Designing a minibinder for a bacterial DRTGG domain-containing protein

The binder covers a mostly helical surface of this DRTGG domain-containing protein, where methionine and leucine side chains lie among polar and charged ones. All structures and outcomes here are computed predictions, not measurements.

Target: MKVSEIVETLDAKVFIGQDHLDLDVQSACGADLMSDVMAFVKERVVLLTGLMNPQALRTADLLDIKVIVFVRGKKPTADLIEMAEEMGMILMTTKYSMFLACGRLYEAGLKRGGIREIS

Starting binder, 71 residues: QSIEELIDFGLELFWKYKKKAKKKKLSPEEVEEVRRELIRDLQELAKGNPDFQEELEEFIKIIEEKLEELQ

Each design is made from the running best, initially this binder, and compared with it. Replaced residues are always the binder's.

Design 1 makes Asp8Pro and Glu12Met. Asp8 touches target Gln55 and forms a salt bridge with target Arg58, which Glu12 also touches. What does this do to binding?

Prediction: It greatly impairs binding. No reliable complex emerges. Proline may disrupt the first helix, and both acids near the arginine are gone.

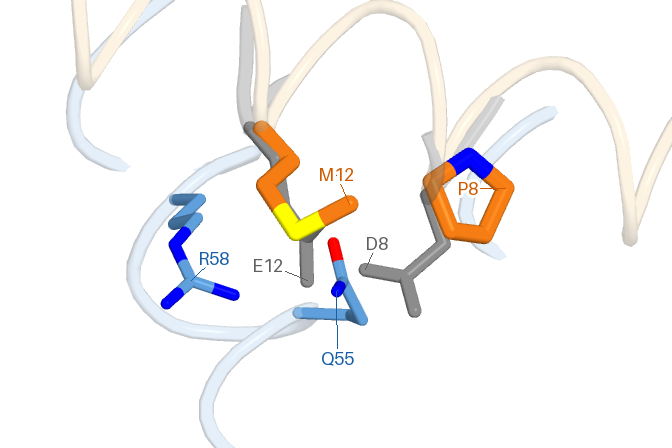
Asp8Pro and Glu12Met near target Gln55 and Arg58, with old side chains gray, new ones orange and target residues blue. Here and below, any dashes link polar atoms that lie close in one sampled model; a bond that most other predictions lack is treated as absent in the text.

Design 2 makes Glu4Phe and Phe59Leu. Glu4 touches target Leu33 and hydrogen-bonds to target Ser35, Gln55 and the Met34 and Ser35 backbone; Phe59 rests on target Met38 and Leu62. Would dropping this design mean missing a better binder?

Prediction: No, binding declines sharply. The binder's placement is uncertain. Phenylalanine's side chain cannot accept Glu4's hydrogen bonds, a plausible cause.

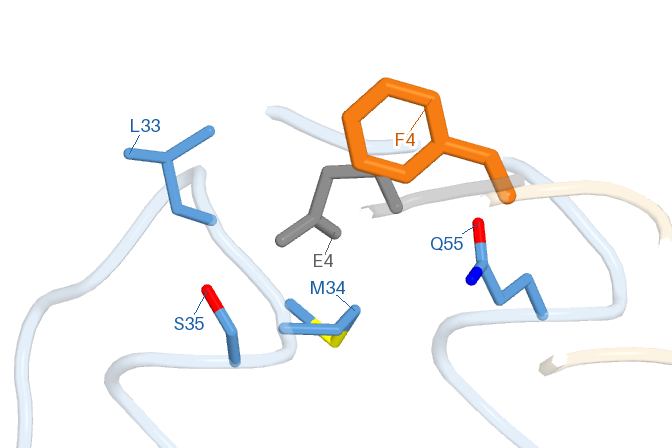
Glu4Phe beside target Leu33, Met34, Ser35 and Gln55.

Design 3 makes Ile3Phe, Glu4Leu, Glu12Ala and Lys18Glu. Ile3 grazes target Ser35, Lys18 pairs with target Asp61, and the glutamates sit as described. Does it bind more tightly or more loosely?

Prediction: Far more loosely. No dependable pose appears. Leucine cannot reproduce Glu4's bonding, and Glu18 may repel target Asp61.

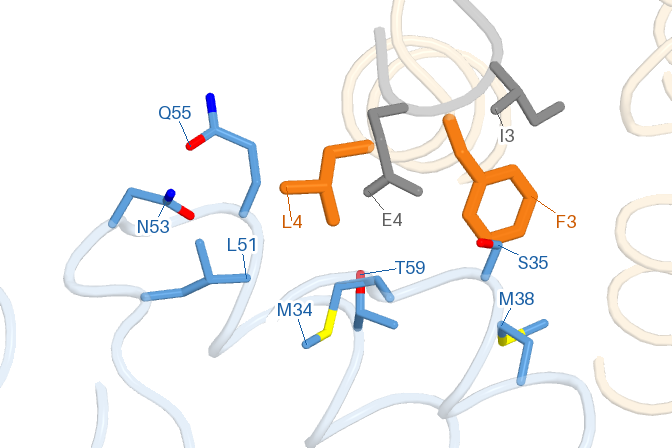
Glu4Leu and Ile3Phe near target Met34, Ser35, Met38 and Gln55.

Design 4 makes Glu4Asp, Ile7Gln, Asp8Glu and Glu58His. Glu4 and Asp8 share target Gln55, Ile7 lies against target Ser35 and Met38, and Glu58 pairs with target Arg116. Is the change neutral?

Prediction: Yes, roughly neutral, and it is not kept. Asp4 retains the bonds to target Met34 and Ser35, probably because it is still a carboxylate, but loses Gln55. Gln7 keeps Ile7's partners. The salt bridges at 8 and 58 disappear, while His58 bonds to the target Met38 backbone.

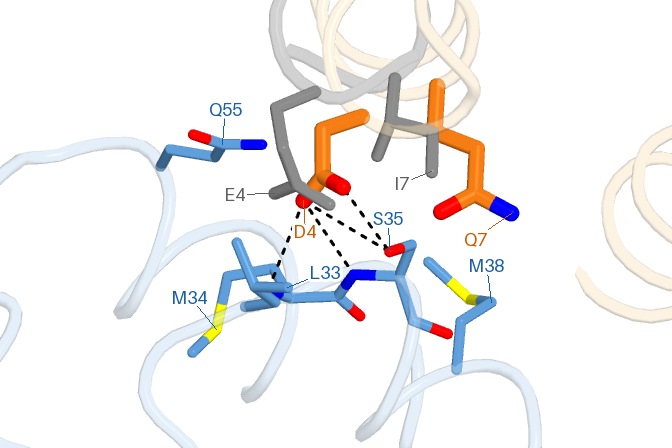
Glu4Asp and Ile7Gln near target Met34, Ser35, Met38 and Gln55.

Design 5 makes Ile3Asn, Asp8Asn, Phe14Met and Lys66Arg. Ile3 skims target Ser35, Asp8 pairs with target Arg58, Phe14 and Lys66 touch target Leu62, and Lys66 pairs with target Asp64. What happens to binding?

Prediction: It likely falls steeply. With no trustworthy pose, contacts cannot identify the cause.

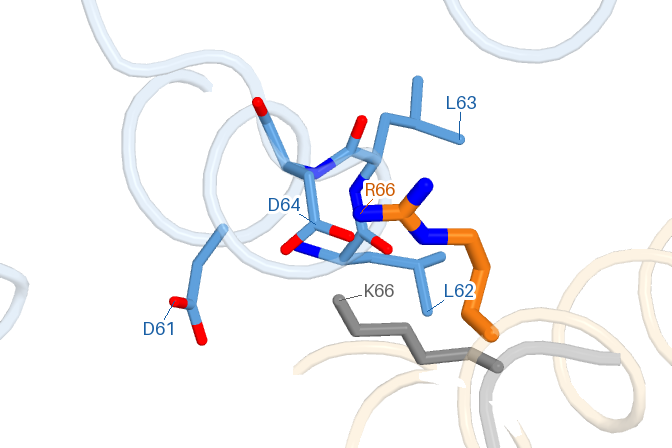
Lys66Arg, laid onto the earlier design's pose, near target Asp61, Leu62, Leu63 and Asp64.

Design 6 makes Glu4Arg, Glu58Asp, Ile62Leu and Glu69Gln. Glu4 bonds around target Ser35, Glu58 pairs with target Arg116, Ile62 touches target Leu62, and Glu69 sits near the similarly charged target Asp64. Would this help or hurt?

Prediction: Hurt, badly. The complex is uncertain. Arginine donates hydrogen bonds where Glu4 accepts them, a likely mismatch.

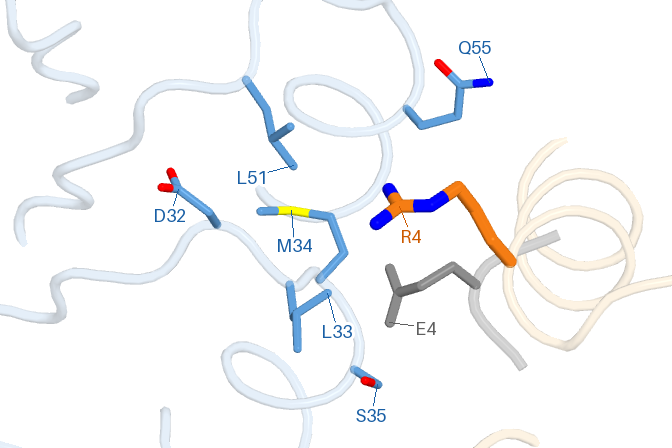
Glu4Arg near target Leu33, Met34, Ser35 and Gln55.

Design 7 combines Glu4Arg, at the target Met34 and Ser35 backbone, with Phe14Tyr, where the ring meets target Leu62. What does this do to binding?

Prediction: It severely impairs binding. Again no pose is convincing. The shared charge reversal is suspect, though tyrosine's hydroxyl may contribute.

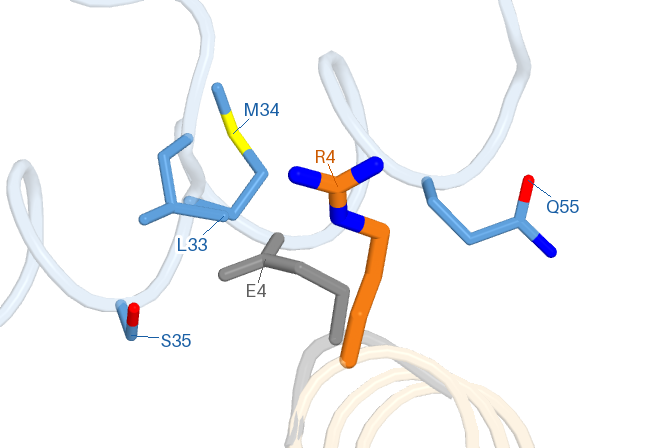
Glu4Arg beside target Leu33, Met34, Ser35 and Gln55.

Design 8 makes Glu4Leu and Phe59Leu, replacing partners of target Ser35 and Met38 respectively. Would dropping it mean missing a better binder?

Prediction: No, binding drops heavily. The pose is unresolved. Lost hydrogen bonds, reduced nonpolar bulk or both could be responsible.

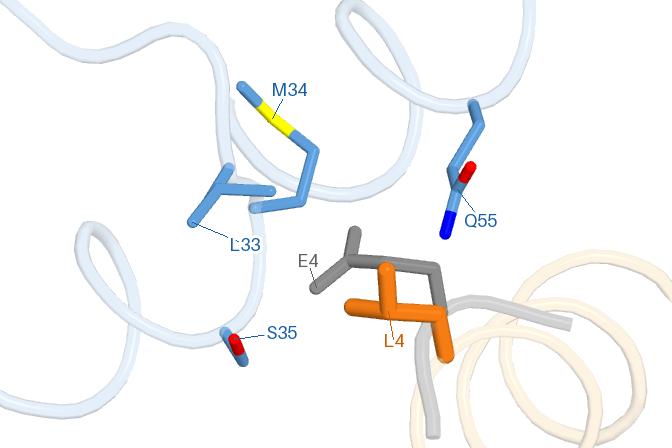
Glu4Leu beside target Leu33, Met34, Ser35 and Gln55.

Design 9 makes Glu4Ile and Glu58Trp, replacing the acids facing target Ser35 and Arg116. Is binding tighter or looser?

Prediction: Much looser. No firm placement emerges. Design 4 tolerates losing the Arg116 bridge, which points toward position 4, although tryptophan's bulk could also matter.

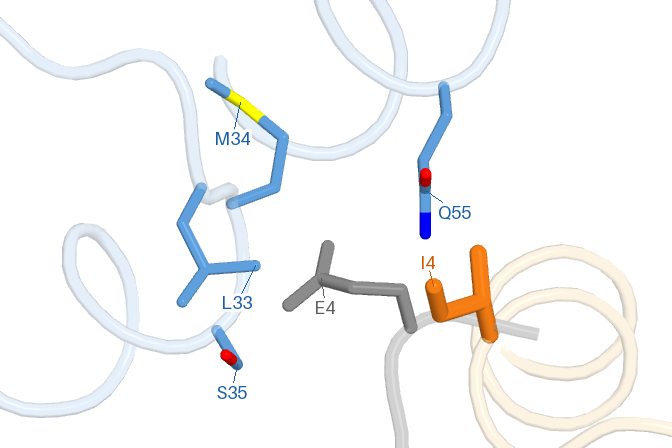
Glu4Ile beside target Leu33, Met34, Ser35 and Gln55.

Design 10 makes Glu4Lys, Leu11Ile, Glu58Tyr and Ile62Val. The acids are those just described; Leu11 nestles among target Met38, Arg58, Thr59 and Leu62, and Ile62 also touches that leucine. Is this neutral?

Prediction: No, it is highly detrimental. The pose is unreliable. Another positive charge at 4 and reshaped nonpolar packing are both plausible causes.

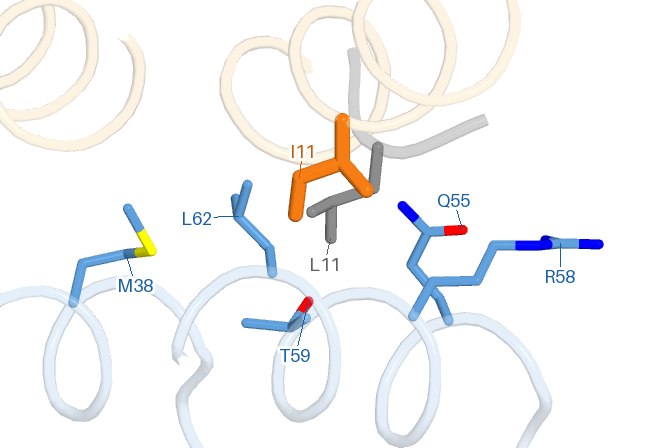
Leu11Ile among target Met38, Arg58, Thr59 and Leu62.

Design 11 makes Ile7Met, Glu12Lys, Lys19Arg and Lys66Arg. Ile7 touches target Ser35 and Met38, Glu12 target Arg58, and Lys66 target Leu62 and Asp64; Lys19 has no lasting partner. What happens to binding?

Prediction: It likely goes up, and this becomes the running best. Arg66 keeps the salt bridge, packs against target Asp64 and bonds to the target Leu62 backbone. Met7 keeps Ile7's partners, Arg19 has none, and Lys12 touches target Arg58 despite their like charges. Binder Trp15 gains target Asp61 and Glu86. Arginine's extra hydrogen-bond donors may help at 66, but no replacement is tested alone.

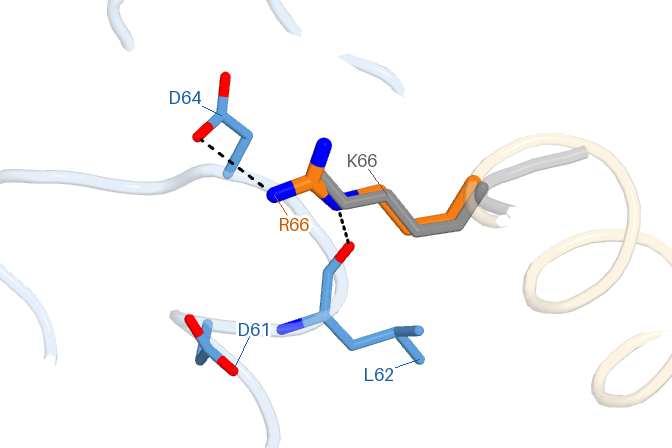
Lys66Arg beside target Asp61, Leu62 and Asp64.

Design 12 makes Glu58Ser and Phe59Ile. Glu58 pairs with target Arg116, and Phe59 spans target Met38 and Leu62. Would this help or hurt?

Prediction: Hurt. Ser58 has no stable partner, Ile59 reaches only target Met38, and binder Arg66 nears the positive target Lys66. The smaller side chain at 59 probably covers the patch less well.

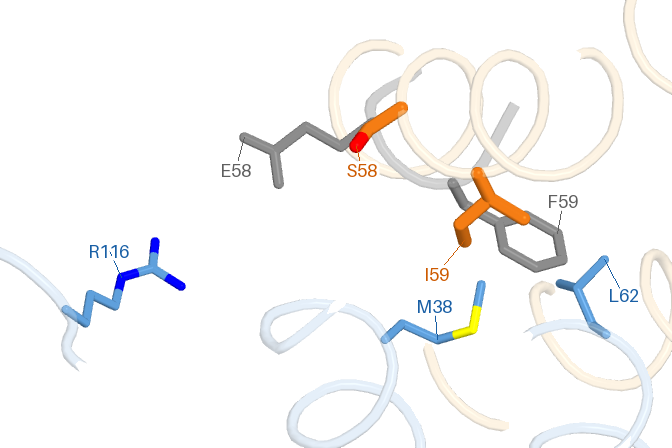
Phe59Ile and Glu58Ser near target Met38, Leu62 and Arg116.

Design 13 makes Leu11Gln and Lys12Asp. Leu11 now touches target Arg58, Thr59 and Leu62, and Lys12 adjoins that arginine. What does this do to binding?

Prediction: It strongly impairs binding. Gln11 hydrogen-bonds to target Thr59 and Asp12 pairs with target Arg58, but Gln11 and binder Ile62 lose target Leu62, and Met7 loses target Met38. The new polar bonds apparently cannot repay the lost nonpolar packing.

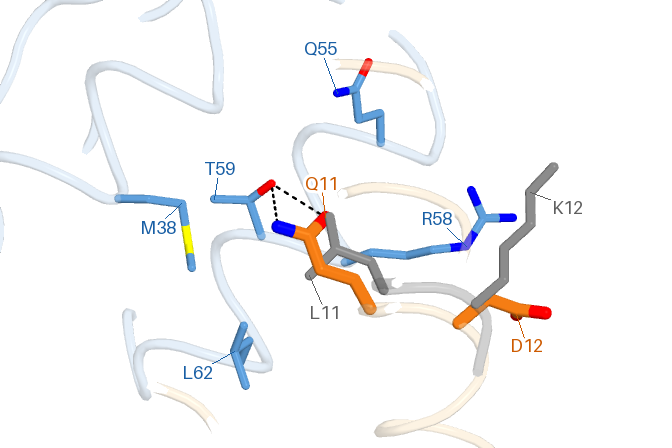
Leu11Gln and Lys12Asp near target Met38, Arg58, Thr59 and Leu62.

Design 14 makes Met7Phe, Asp8Glu, Leu11Asp and Lys12Phe. Met7 touches target Ser35 and Met38; the others surround target Arg58. Would dropping it mean missing a better binder?

Prediction: No, binding declines greatly. No credible pose remains. Burying a charge at 11 beside target Leu62 is probably costly.

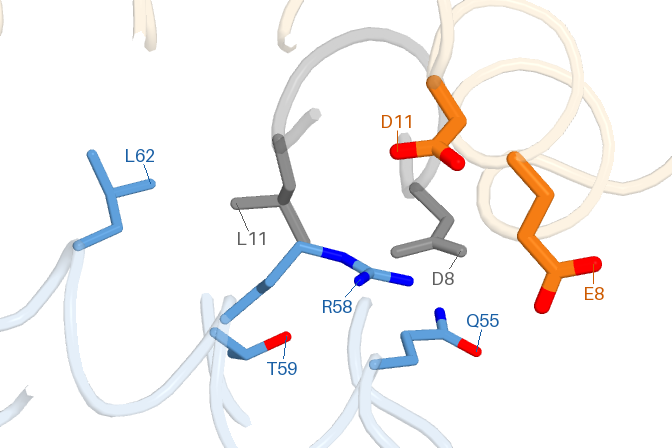
Leu11Asp and Asp8Glu, laid onto the earlier design's pose, near target Gln55, Arg58, Thr59 and Leu62.

Design 15 makes Glu4Gln, Asp8Glu, Leu11Phe and Lys12Arg. Glu4 bonds around target Ser35, and the rest contact target Arg58. Is binding tighter or looser?

Prediction: Far looser. The placement is doubtful. Glutamine lacks Glu4's charge, and phenylalanine may crowd Leu11's site.

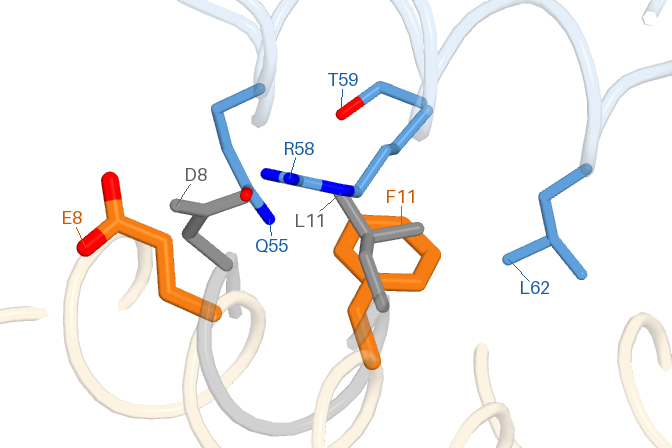
Leu11Phe and Asp8Glu near target Gln55, Arg58, Thr59 and Leu62.

Design 16 makes Ala21Val and Ile63Val. Ala21 has no regular target contact, and Ile63 touches target Leu62. Is this neutral?

Prediction: No, it is beneficial, and this becomes the running best. Val63 keeps its partner, Val21 has none, and Arg66 adds a bond to the target Asp61 backbone. Arg19 now pairs with target Glu86. The helices may settle differently, but the valines' own contacts do not explain the gain.

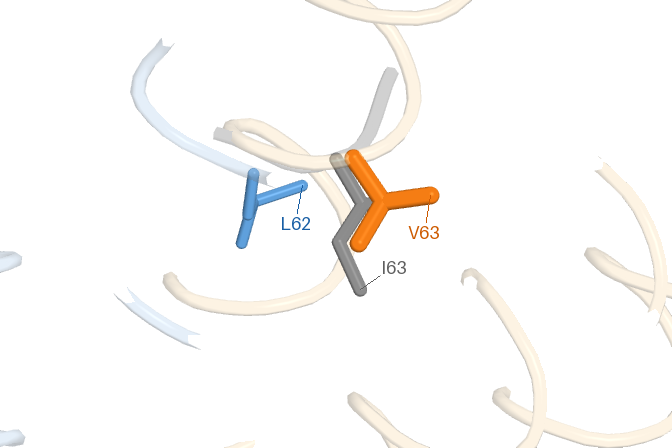
Ile63Val beside target Leu62.

Design 17 makes Leu11Ile, Arg19Phe, Phe59Tyr and Arg66Gly. Leu11, Phe59 and Arg66 all touch target Leu62, while Arg19 and Arg66 pair with target Glu86 and Asp64. What happens to binding?

Prediction: It likely plummets. No pose is secure. Both arginines are gone, and glycine may weaken the third helix.

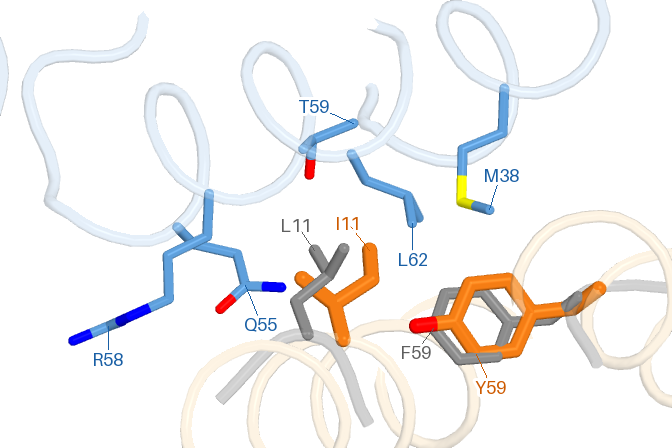
Leu11Ile and Phe59Tyr near target Met38, Arg58, Thr59 and Leu62.

Design 18 makes Met7Ile, Asp8His, Lys18Asn and Arg19Gly. Met7 touches target Ser35 and Met38; the others pair with target Arg58, Asp61 and Glu86 respectively. Would this help or hurt?

Prediction: Hurt, greatly. Ile7 keeps Met7's partners, but those salt bridges vanish and Glu4 loses its bonds to target Gln55. Arg66 picks up a bridge to target Asp61, apparently too little compensation.

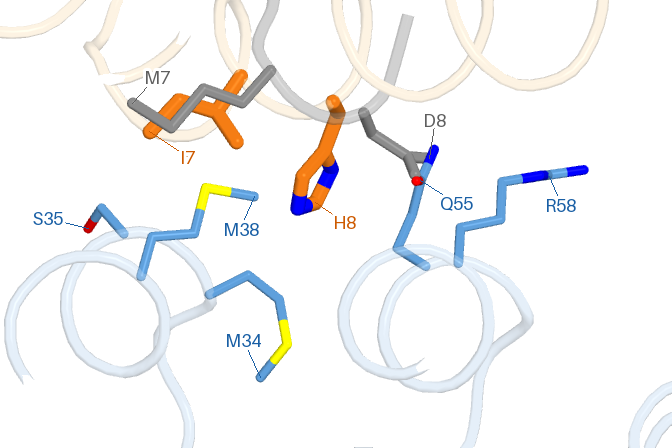
Met7Ile and Asp8His near target Ser35, Met38, Gln55 and Arg58.

The overall best is design 16, carrying Ile7Met, Glu12Lys, Lys19Arg, Ala21Val, Ile63Val and Lys66Arg. It is predicted to bind far better than the start, with a confidently modelled interface.

Final binder: QSIEELMDFGLKLFWKYKRKVKKKKLSPEEVEEVRRELIRDLQELAKGNPDFQEELEEFIKIVEERLEELQ

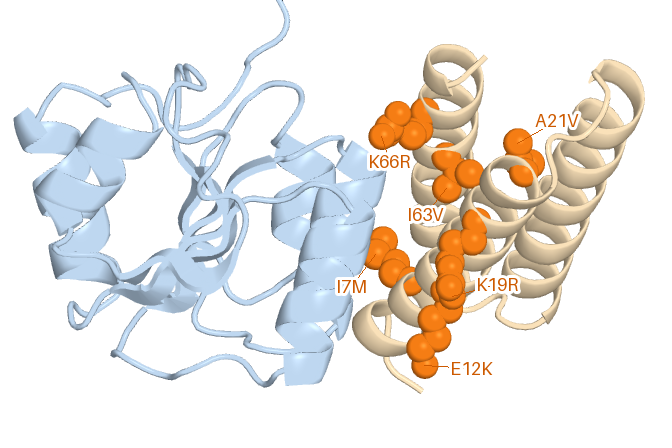
The final complex, with target pale blue, binder pale orange and side chains that differ from the start as orange spheres.

The predictions favor an acid at binder position 4, accepting hydrogen bonds from the target Met34 and Ser35 backbone. They favor nonpolar cover over target Met38 and Leu62, supplied by Met7, Leu11, Phe14, Phe59, Ile62 and Val63, with Trp15 reaching target Met87. Around this patch, they favor Asp8, Lys18, Arg19 and Arg66 opposite target Arg58, Asp61, Glu86 and Asp64 respectively.

Because replacements always come in groups, each preference is an inference. The predictions argue against neutral or positive side chains at 4, departing from leucine at 11, shrinking Phe59, stripping several salt bridges at once, and trading nonpolar packing for new polar bonds.